Student: How does an antibody grip a surface where arginines, which are costly to pull out of water, sit among aromatic rings and exposed backbone? That is the problem posed by this STAS/SEC14 domain-containing protein from Sphingomonas.

The target is: MSIDAYSINVDPSRHLVDIAVRGLWTVETVSRYRTDIAQVIGTLRAHGCAVGQHLTLLDITGFIVQVQEVTALLAGMAAEPEFATRCAAIVVEAPLLRMQARRVLPHYGVFAERGPALEWLLSDRPAAPE

The starting antibody Fv is: VH: QVQLVQSGAEVKKPGSSVKVSCKASGYTFTNRAIHWVRQAPGQGLEWMGWIALDDGDTQYNEKFKGRVTITADKSTSTAYMELSSLRSEDTAVYYCARQEKGILYWGQGTTVTVSS VL: DIQMTQSPSSLSASVGDRVTITCKASQNINIYLAWYQQKPGKAPKSLISSARYRQSGVPSRFSGSGSGTDFTLTISSLQPEDFATYFCQQYSSDPWTFGQGTKVEIK

Structure prediction before any mutation:
Amino acid sequence: MSIDAYSINVDPSRHLVDIAVRGLWTVETVSRYRTDIAQVIGTLRAHGCAVGQHLTLLDITGFIVQVQEVTALLAGMAAEPEFATRCAAIVVEAPLLRMQARRVLPHYGVFAERGPALEWLLSDRPAAPE
Amino acid sequence: QVQLVQSGAEVKKPGSSVKVSCKASGYTFTNRAIHWVRQAPGQGLEWMGWIALDDGDTQYNEKFKGRVTITADKSTSTAYMELSSLRSEDTAVYYCARQEKGILYWGQGTTVTVSS
Amino acid sequence: DIQMTQSPSSLSASVGDRVTITCKASQNINIYLAWYQQKPGKAPKSLISSARYRQSGVPSRFSGSGSGTDFTLTISSLQPEDFATYFCQQYSSDPWTFGQGTKVEIK
């Protein structure tokens, strides 16, 4: 079965996880997404990128309004230390949704387009942990 | 690279208003926010709110709702914080700060003294 | 609002001492915690973001750790220029809140 609910692309040389999400998700979609993200983080850790060192680009331009159960599961996932990111940029096309994202995700950079978001994420190199 | 330069110290009477400016020089980032934080003498830091320089979106700390207005002039890369109905407890150093990927770059601070 | 509680409120130490300052959040803030140093009459200076990422130009004797609700700033060998007040700050959710500060004084 071909699933186009999300794509996850990893650039290990930049410690970058590039996520695009689309459509209407189910609880099963969230479960699969969680597993795939955990595997990506594990792979990065195996190549010297510790938890919380990676950069995240999260493109939600293809996302439509999700049911409350799905949003609660995603919020719960985002709160777990396992899924921590050093820095995240969210791509949100509609101006009102960008204003809402700034309020909900004050630690994210909020952008209308992927280009500026990626440029922002890559503008400084992270300092190495001790 | 990014420099935040604030307007000079102010002495104000109770009941008046103050407007502090914060100019970003050397570089202006789109999709960046300017935060305002104050520190009363001998006290901790208190976040007041932010403004997004690209579209003027704002968020305020509920404690200041109704008394604080944060604005920006995108053409001059300058943010402003106006605090109205001043009281003696508003005596503080007012800082602007720019967040860059989890890091705050602070202005030099503006001392506002409210006294009769 | 997320309350940030620092321990201790103040401490006295000598040059060369190892100093540990803790910060507790009233709810889970993941890694979205920053540490600042402030000297009298000066603006705060950012030391660490994302709980453990030392900022450019910050000496390696400063380190941060923790996630969730419990965080620590460590100065491995205190230097004369490190006598200051240290603040933690959460940026997980609005309003952003700061710890009350820890004053590190010369013994």
């Amino acid at each position: 079965m071909s699933i186009d609910a999300y794509s996850i692309n990893v650039d290990p040389s930049r410690h970058l996880v590039d996520i695009a999400v689309r459509g209407l998700w189910t609880v099963e979609t969230v479960s699969r997404y969680r597993t795939d993200i955990a595997q990506v983080i594990g792979t990065l850790r195996a190549h010297g990128c510790a938890v919380g060192q990676h950069l995240t680009l999260l493109d939600i331009t293809g996302f439509i309004v999700q049911v409350q159960e799905v949003t609660a599961l995603l919020a719960g996932m985002a709160a777990e230390p396992e899924f921590a990111t050093r820095c995240a940029a969210i791509v949100v096309e509609a101006p009102l949704l960008r204003m809402q994202a700034r309020r909900v995700l004050p630690h994210y950079g909020v952008f209308a387009e992927r280009g500026p978001a990626l440029e922002w994420l890559l503008s400084d190199r992270p300092a190495a942990p001790e | 690279q990014v420099q935040l330069v604030q307007s000079g110290a102010e002495v104000k009477k109770p009941g008046s208003s103050v407007k502090v400016s914060c100019k970003a020089s050397g570089y202006t980032f789109t999709n960046r926010a300017i935060h305002w934080v104050r520190q009363a003498p001998g006290q901790g830091l208190e976040w007041m709110g932010w403004i997004a320089l690209d579209d003027g979106d704002t968020q305020y700390n509920e404690k200041f709702k109704g008394r604080v207005t944060i604005t920006a002039d995108k053409s001059t890369s300058t943010a402003y914080m106006e605090l109205s109905s001043l009281r003696s407890e508003d005596t503080a150093v007012y800082y602007c700060a720019r967040q860059e990927k989890g890091i705050l770059y602070w202005g030099q601070g503006t001392t506002v003294t409210v006294s009769s | 609002d997320i309350q940030m509680t620092q321990s201790p409120s103040s401490l006295s130490a000598s040059v060369g001492d190892r100093v540990t300052i803790t910060c507790k959040a009233s709810q889970n803030i993941n890694i979205y915690l920053a540490w600042y140093q402030q000297k009298p009459g000066k603006a705060p200076k950012s030391l660490i973001s994302s709980a453990r990422y030392r900022q450019s130009g910050v000496p390696s004797r400063f380190s941060g750790s923790g996630s969730g609700t419990d965080f620590t700033l460590t100065i491995s060998s205190l230097q004369p220029e490190d006598f200051a007040t240290y603040f933690c700050q959460q940026y997980s959710s609005d309003p952003w809140t700061f710890g009350q500060g820890t004053k590190v004084e010369i013994k």

Tutor: The structures and outcomes we discuss are computed predictions, plausible but unverified by measurement. Numbering runs sequentially along each chain. Binder residues are marked heavy or light, and all others are the target's. Each round builds on the best design so far, the parent sequence.

Student: Say we change heavy Asp57 to Asn, light Asn28 to Gln and light Ser92 to Asp. The original aspartate touches Met99 and forms salt bridges with Arg102 and Arg103, the asparagine grazes Ala79, and the serine's backbone hydrogen-bonds to His107. Gain, loss or no real change?

Tutor: A predicted loss, with no reliable pose. Removing a charge beside two arginines may be responsible, but the three substitutions cannot be separated.

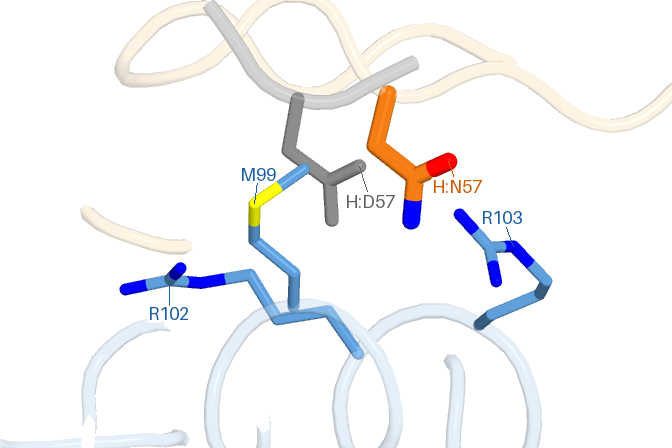
Heavy Asp57 to Asn, with the old side chain gray, the new one orange, and target Met99, Arg102 and Arg103 blue. In every panel, a dashed line is a polar contact in that particular model; a bond that most other predictions lack is treated as absent in the text.

Student: Good or bad for binding: heavy Asp57 to Ala alone, at that same arginine pair?

Tutor: Bad, as modelled. No convincing pose emerges, probably because alanine cannot replace the salt bridges.

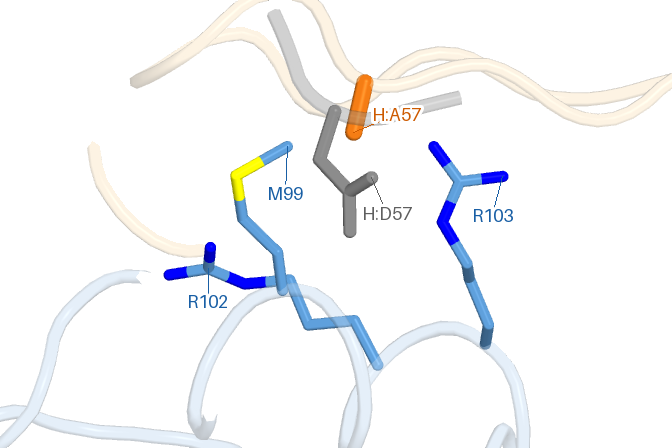
Heavy Asp57 to Ala beside target Met99, Arg102 and Arg103.

Student: Light Arg54 forms a salt bridge with Glu130. Is light Arg54 to Asn bad news?

Tutor: No, the prediction is neutral. Its backbone hydrogen-bonds to that of Ala127, perhaps offsetting the lost bridge. The parent sequence keeps arginine.

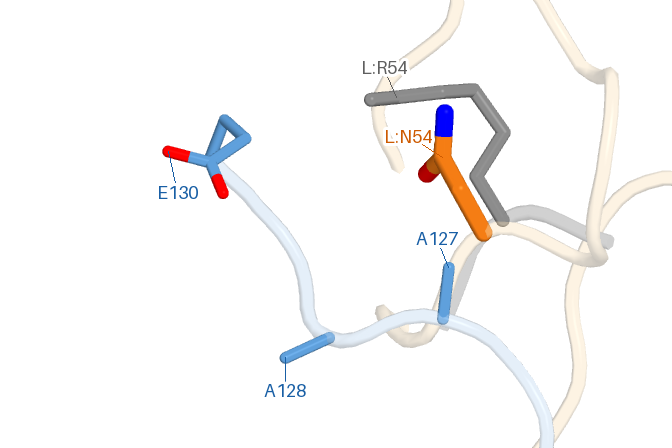
Light Arg54 to Asn near target Ala127, Ala128 and Glu130.

Student: Tell me if heavy Arg32 to Tyr, heavy Glu100 to Asp and heavy Gly102 to Ser compromise binding. The arginine rests against Trp120, the glutamate brushes it, and the glycine has no lasting contact.

Tutor: They don't; they strengthen predicted binding, and all three join the parent sequence. The tyrosine lies against Trp120, the aspartate grazes Ser123, and the serine has no steady partner. The pose shifts: light Tyr53 gains a hydrogen bond to Arg86, while heavy Asn31 leaves Phe111 and light Asn30 leaves Ala84. An aromatic neighbour may suit Trp120, but no substitution earns the credit alone.

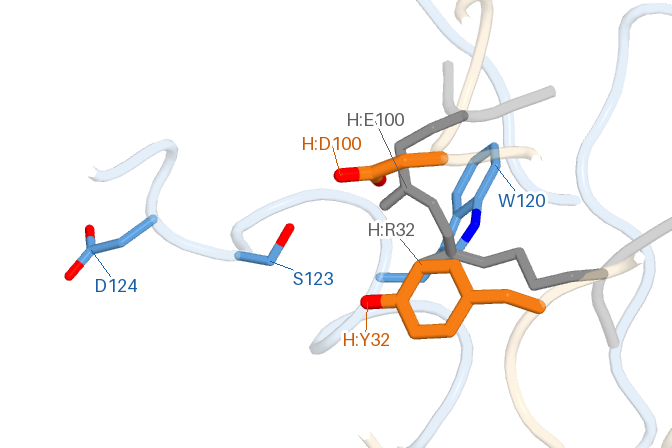
Heavy Arg32 to Tyr and heavy Glu100 to Asp near target Trp120, Ser123 and Asp124.

Student: Say we engineer in heavy Asp57 to Tyr, where the aspartate meets Met99, Arg102 and Arg103. Gain, loss or no real change?

Tutor: A large predicted loss, without a dependable pose. Tyrosine lacks the charge, and its bulk may add to the damage.

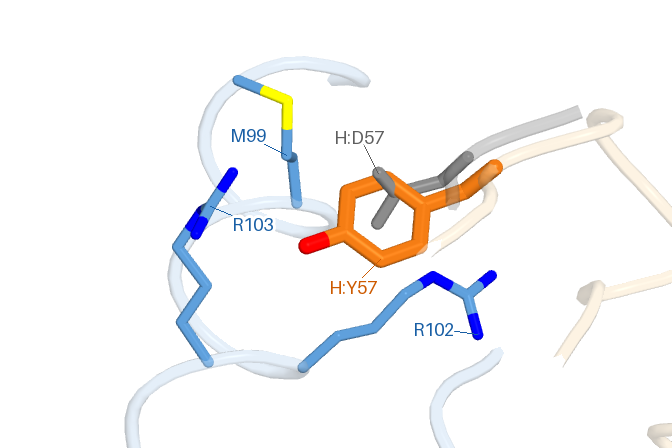
Heavy Asp57 to Tyr beside target Met99, Arg102 and Arg103.

Student: Heavy Asp55 pairs with Arg98 and Arg102, while light Tyr53 leans on Arg86 and hydrogen-bonds to it. Good or bad: heavy Asp55 to Tyr with light Tyr53 to Trp?

Tutor: Bad for predicted binding, and the pose is uncertain. Losing either the carboxylate or the light chain's hydroxyl could explain it.

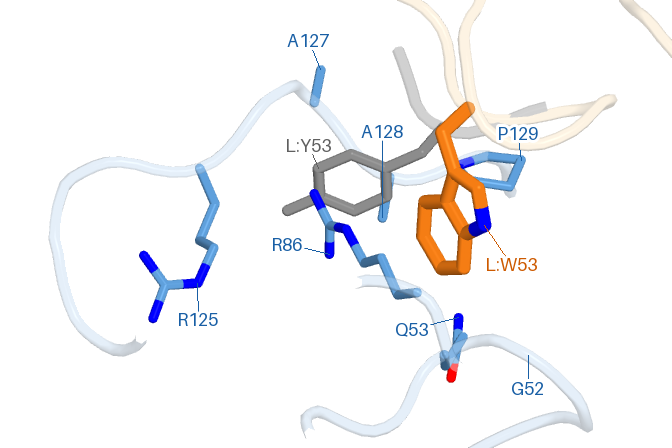
Light Tyr53 to Trp amid target residues including Gln53, Arg86 and Pro129.

Student: Light Ile31 sits against Ala84. Is light Ile31 to Thr bad news?

Tutor: Yes, modelled binding suffers. Threonine hardly reaches Ala84, and light Tyr53 trades its hydrogen bond to Arg86 for contact with Gln53. The larger, nonpolar isoleucine probably covers alanine's methyl group better.

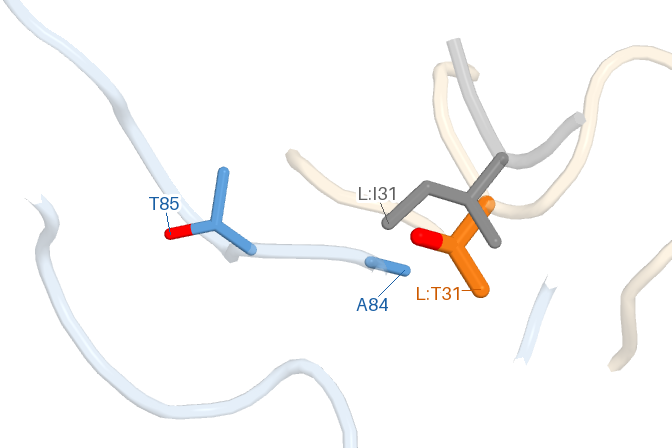
Light Ile31 to Thr beside target Ala84 and Thr85.

Student: Heavy Lys101 touches Cys87, Trp120 and Leu121, and hydrogen-bonds to Ser123 and the Trp120 backbone. Tell me if heavy Lys101 to Gly compromises binding.

Tutor: It doesn't; predicted binding strengthens, and glycine is carried forward. It only skims Cys87, Trp120, Ser123 and Asp124, but heavy Tyr32 now reaches Ser123, and heavy Gln99 settles against Trp120, bonding to it through its own backbone. Removing the long side chain seems to let its neighbours fit better.

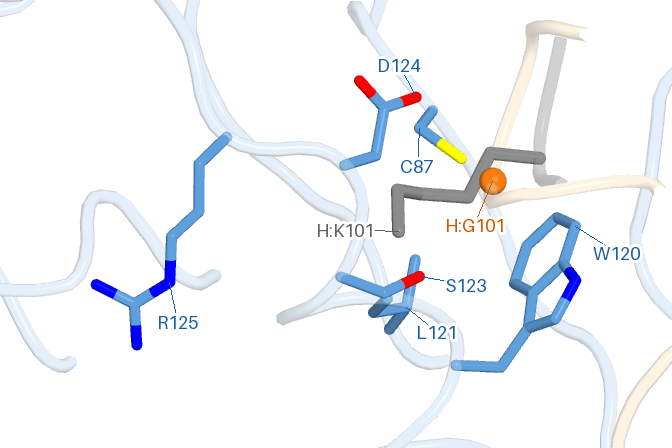
Heavy Lys101 to Gly near target Cys87, Trp120, Leu121 and Ser123.

Student: Say we combine heavy Asp57 to Trp with light Ser50 to Gln. The aspartate bridges Arg102 and Arg103, and the serine touches Arg86 and bonds to its backbone. Gain, loss or no real change?

Tutor: A large computed loss. Glutamine preserves the serine's contacts, and tryptophan still touches Met99 and Arg102, but the salt bridges vanish. Heavy Thr58 and heavy Gln59 release Arg103, and heavy Asn31 leaves Pro116. Given the earlier rounds, the missing charge is the likelier cause.

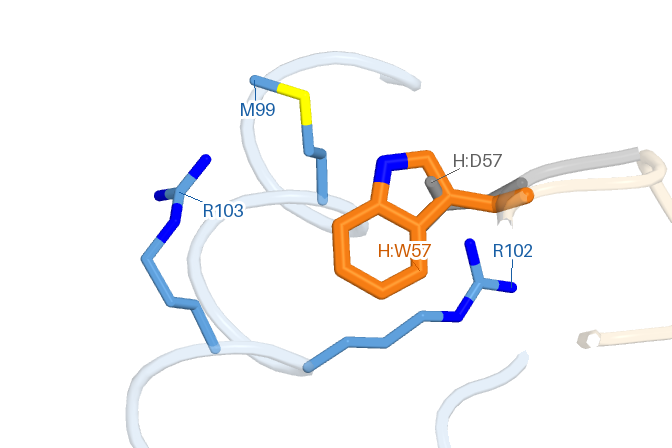
Heavy Asp57 to Trp beside target Met99, Arg102 and Arg103.

Student: Good or bad: heavy Gln99 to Tyr, light Asn30 to Met and light Ile31 to Lys? The old residues meet Trp120, the Ala79 backbone and Ala84, respectively.

Tutor: Very bad, by prediction, with no trustworthy pose to explain it. Lysine may suit Ala84 poorly, as threonine seems to, but any of the three could be responsible.

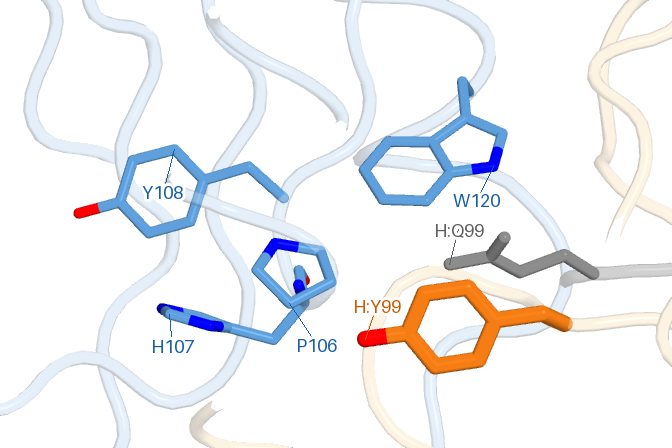
Heavy Gln99 to Tyr near target Pro106, His107, Tyr108 and Trp120.

Student: Heavy Asp55 bridges Arg98 and Arg102, and the heavy Thr58 backbone bonds to Arg103. Is heavy Asp55 to Pro with heavy Thr58 to Ala bad news?

Tutor: Yes, expected binding suffers badly, and no clear pose forms. Alanine could still offer that backbone bond, so I suspect proline, which removes a charge and constrains the loop, though this round doesn't isolate it.

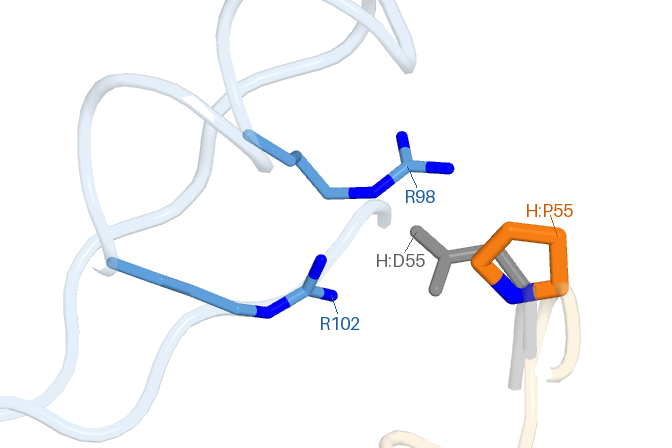
Heavy Asp55 to Pro, overlaid on the parent sequence's pose, with target Arg98 and Arg102.

Student: Tell me if heavy Gln99 to Arg with light Asp94 to Tyr compromises binding. The glutamine holds Trp120, and the aspartate just brushes Pro106.

Tutor: It doesn't; modelled binding strengthens, and both enter the parent sequence. Arginine keeps the Trp120 contacts and adds hydrogen bonds to the backbone of Pro106 and His107, while tyrosine rests on Pro106. Arginine suits backbone carbonyls and aromatic rings suit proline, so either may help, although heavy Gln59 slips off Arg103 and light Ile31 off Ala84.

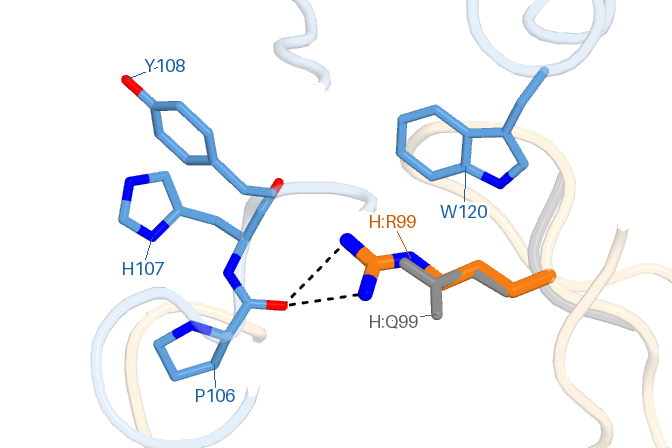
Heavy Gln99 to Arg near target Pro106, His107, Tyr108 and Trp120.

Student: Say we introduce heavy Asp55 to Val, at Arg98 and Arg102, plus light Tyr91 to Phe, where the ring lies against His107. Gain, loss or no real change?

Tutor: A predicted loss. Phenylalanine keeps the His107 contact, but valine exchanges the salt bridges for contact with Met99. That probably outweighs new links from heavy Asp54 to Arg98, heavy Arg99 to His107 and heavy Asp100 to Ser123.

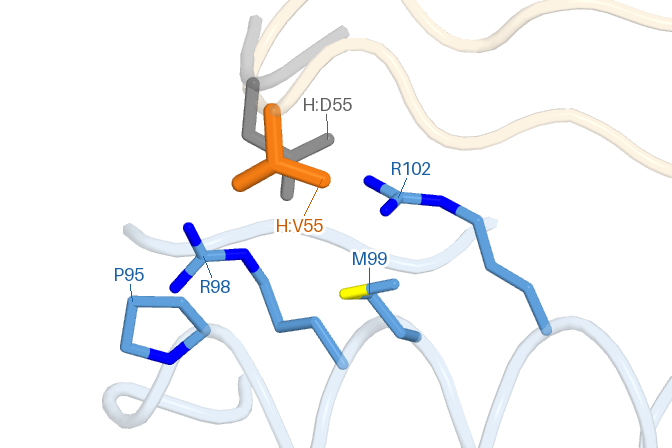
Heavy Asp55 to Val near target Pro95, Arg98, Met99 and Arg102.

Student: Good or bad: light Arg54 to Lys with light Tyr91 to Gln? The arginine now touches Ala127 and bonds to it backbone to backbone, and the tyrosine meets His107.

Tutor: Bad, as computed. Lysine keeps only the backbone bond, and glutamine scarcely reaches Pro106 and His107. Reduced packing at either position may be the cost, even though heavy Asp100 gains a bond to Ser123.

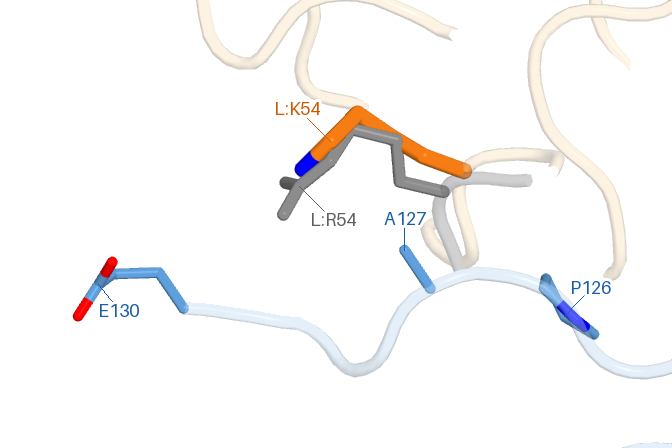
Light Arg54 to Lys near target Pro126, Ala127 and Glu130.

Student: Is heavy Ala33 to Glu with light Arg52 to Ser bad news? The alanine has no steady target partner, and the arginine bonds to the Val51 backbone.

Tutor: No, good news: predicted binding rises, and both are kept. Serine hydrogen-bonds to Gln53. Light Tyr53 gives up Gly52 and the Gln53 backbone to bond with Arg86 and touch Pro126, and heavy Ser102 meets Cys87. The glutamate makes no lasting contact, though both substitutions make the binder more negative, which may suit this arginine-rich site.

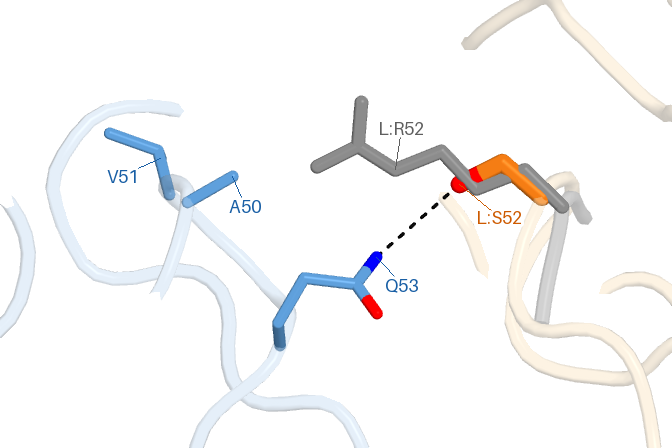
Light Arg52 to Ser near target Ala50, Val51 and Gln53.

Student: Heavy Asp54 pairs with Arg102, and heavy Ile103 grazes Asp124. Tell me if heavy Asp54 to Ser with heavy Ile103 to Thr compromises binding.

Tutor: No, predicted binding is intact, and the parent sequence stays. Serine only brushes Arg102, and threonine has no steady contact. Perhaps this bridge is dispensable because heavy Asp55 and heavy Asp57 already engage Arg102.

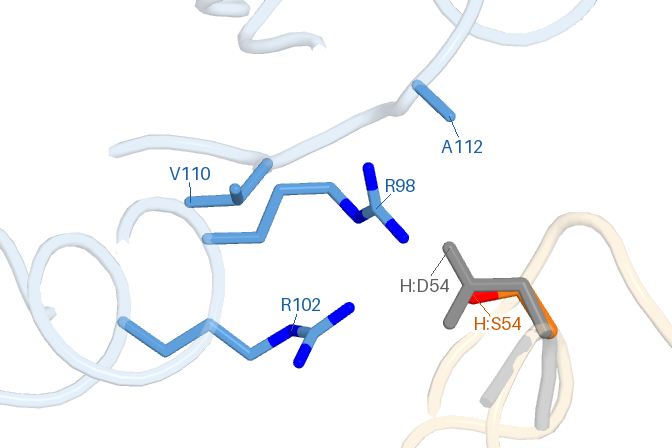
Heavy Asp54 to Ser near target Arg98, Arg102, Val110 and Ala112.

Student: Say we change heavy Gly56 to Asp, where the glycine makes no regular target contact. Gain, loss or no real change?

Tutor: No real change is predicted, so glycine stays. The aspartate finds no partner either, suggesting that extra charge in this loop needs to reach an arginine to help.

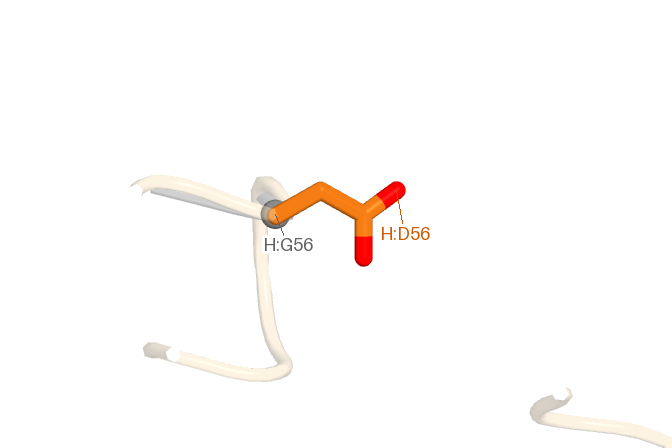
Heavy Gly56 to Asp, with no target residue close enough to draw.

Student: Which design comes out best overall?

Tutor: The one carrying heavy Tyr32, Glu33, Arg99, Asp100, Gly101 and Ser102, with light Ser52 and Tyr94. It is predicted to bind far better than the start, with a confidently modelled interface.

Its sequence is: VH: QVQLVQSGAEVKKPGSSVKVSCKASGYTFTNYEIHWVRQAPGQGLEWMGWIALDDGDTQYNEKFKGRVTITADKSTSTAYMELSSLRSEDTAVYYCARRDGSILYWGQGTTVTVSS VL: DIQMTQSPSSLSASVGDRVTITCKASQNINIYLAWYQQKPGKAPKSLISSASYRQSGVPSRFSGSGSGTDFTLTISSLQPEDFATYFCQQYSSYPWTFGQGTKVEIK

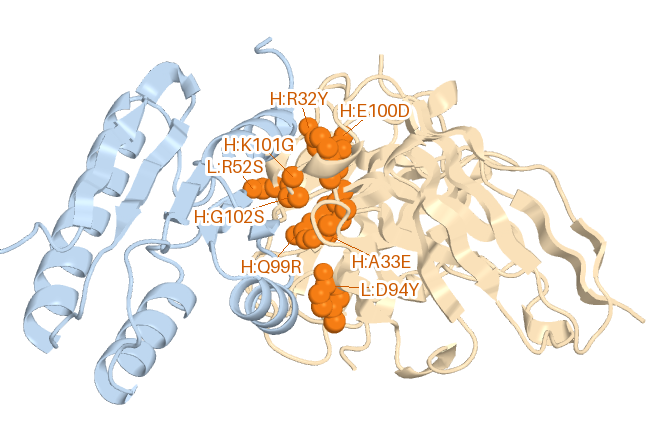
The whole final complex, with the target pale blue, the binder pale orange and side chains that differ from the start as orange spheres.

Student: So what does this target want from a binder?

Tutor: The predictions favor aspartates at heavy 55 and 57, facing Arg98, Arg102 and Arg103. The case is clearest at heavy 57, since heavy 55 only changes alongside other positions. Around Trp120 they favor glycine at heavy 101 and, with credit shared among substitutions, tyrosine at heavy 32 and arginine at heavy 99, which also reaches the Pro106 and His107 backbone.

On the light chain, they favor aromatic rings at 91 and 94 against His107 and Pro106, tyrosine at 53 against Arg86, and a small polar residue at 52, all judged from combined substitutions. Isoleucine is preferred to threonine at light 31, beside Ala84.

They give little reason to add acid at heavy 56. Above all, they argue against restoring lysine at heavy 101 or trading the two key aspartates for neutral side chains, especially a bulky ring at heavy 57.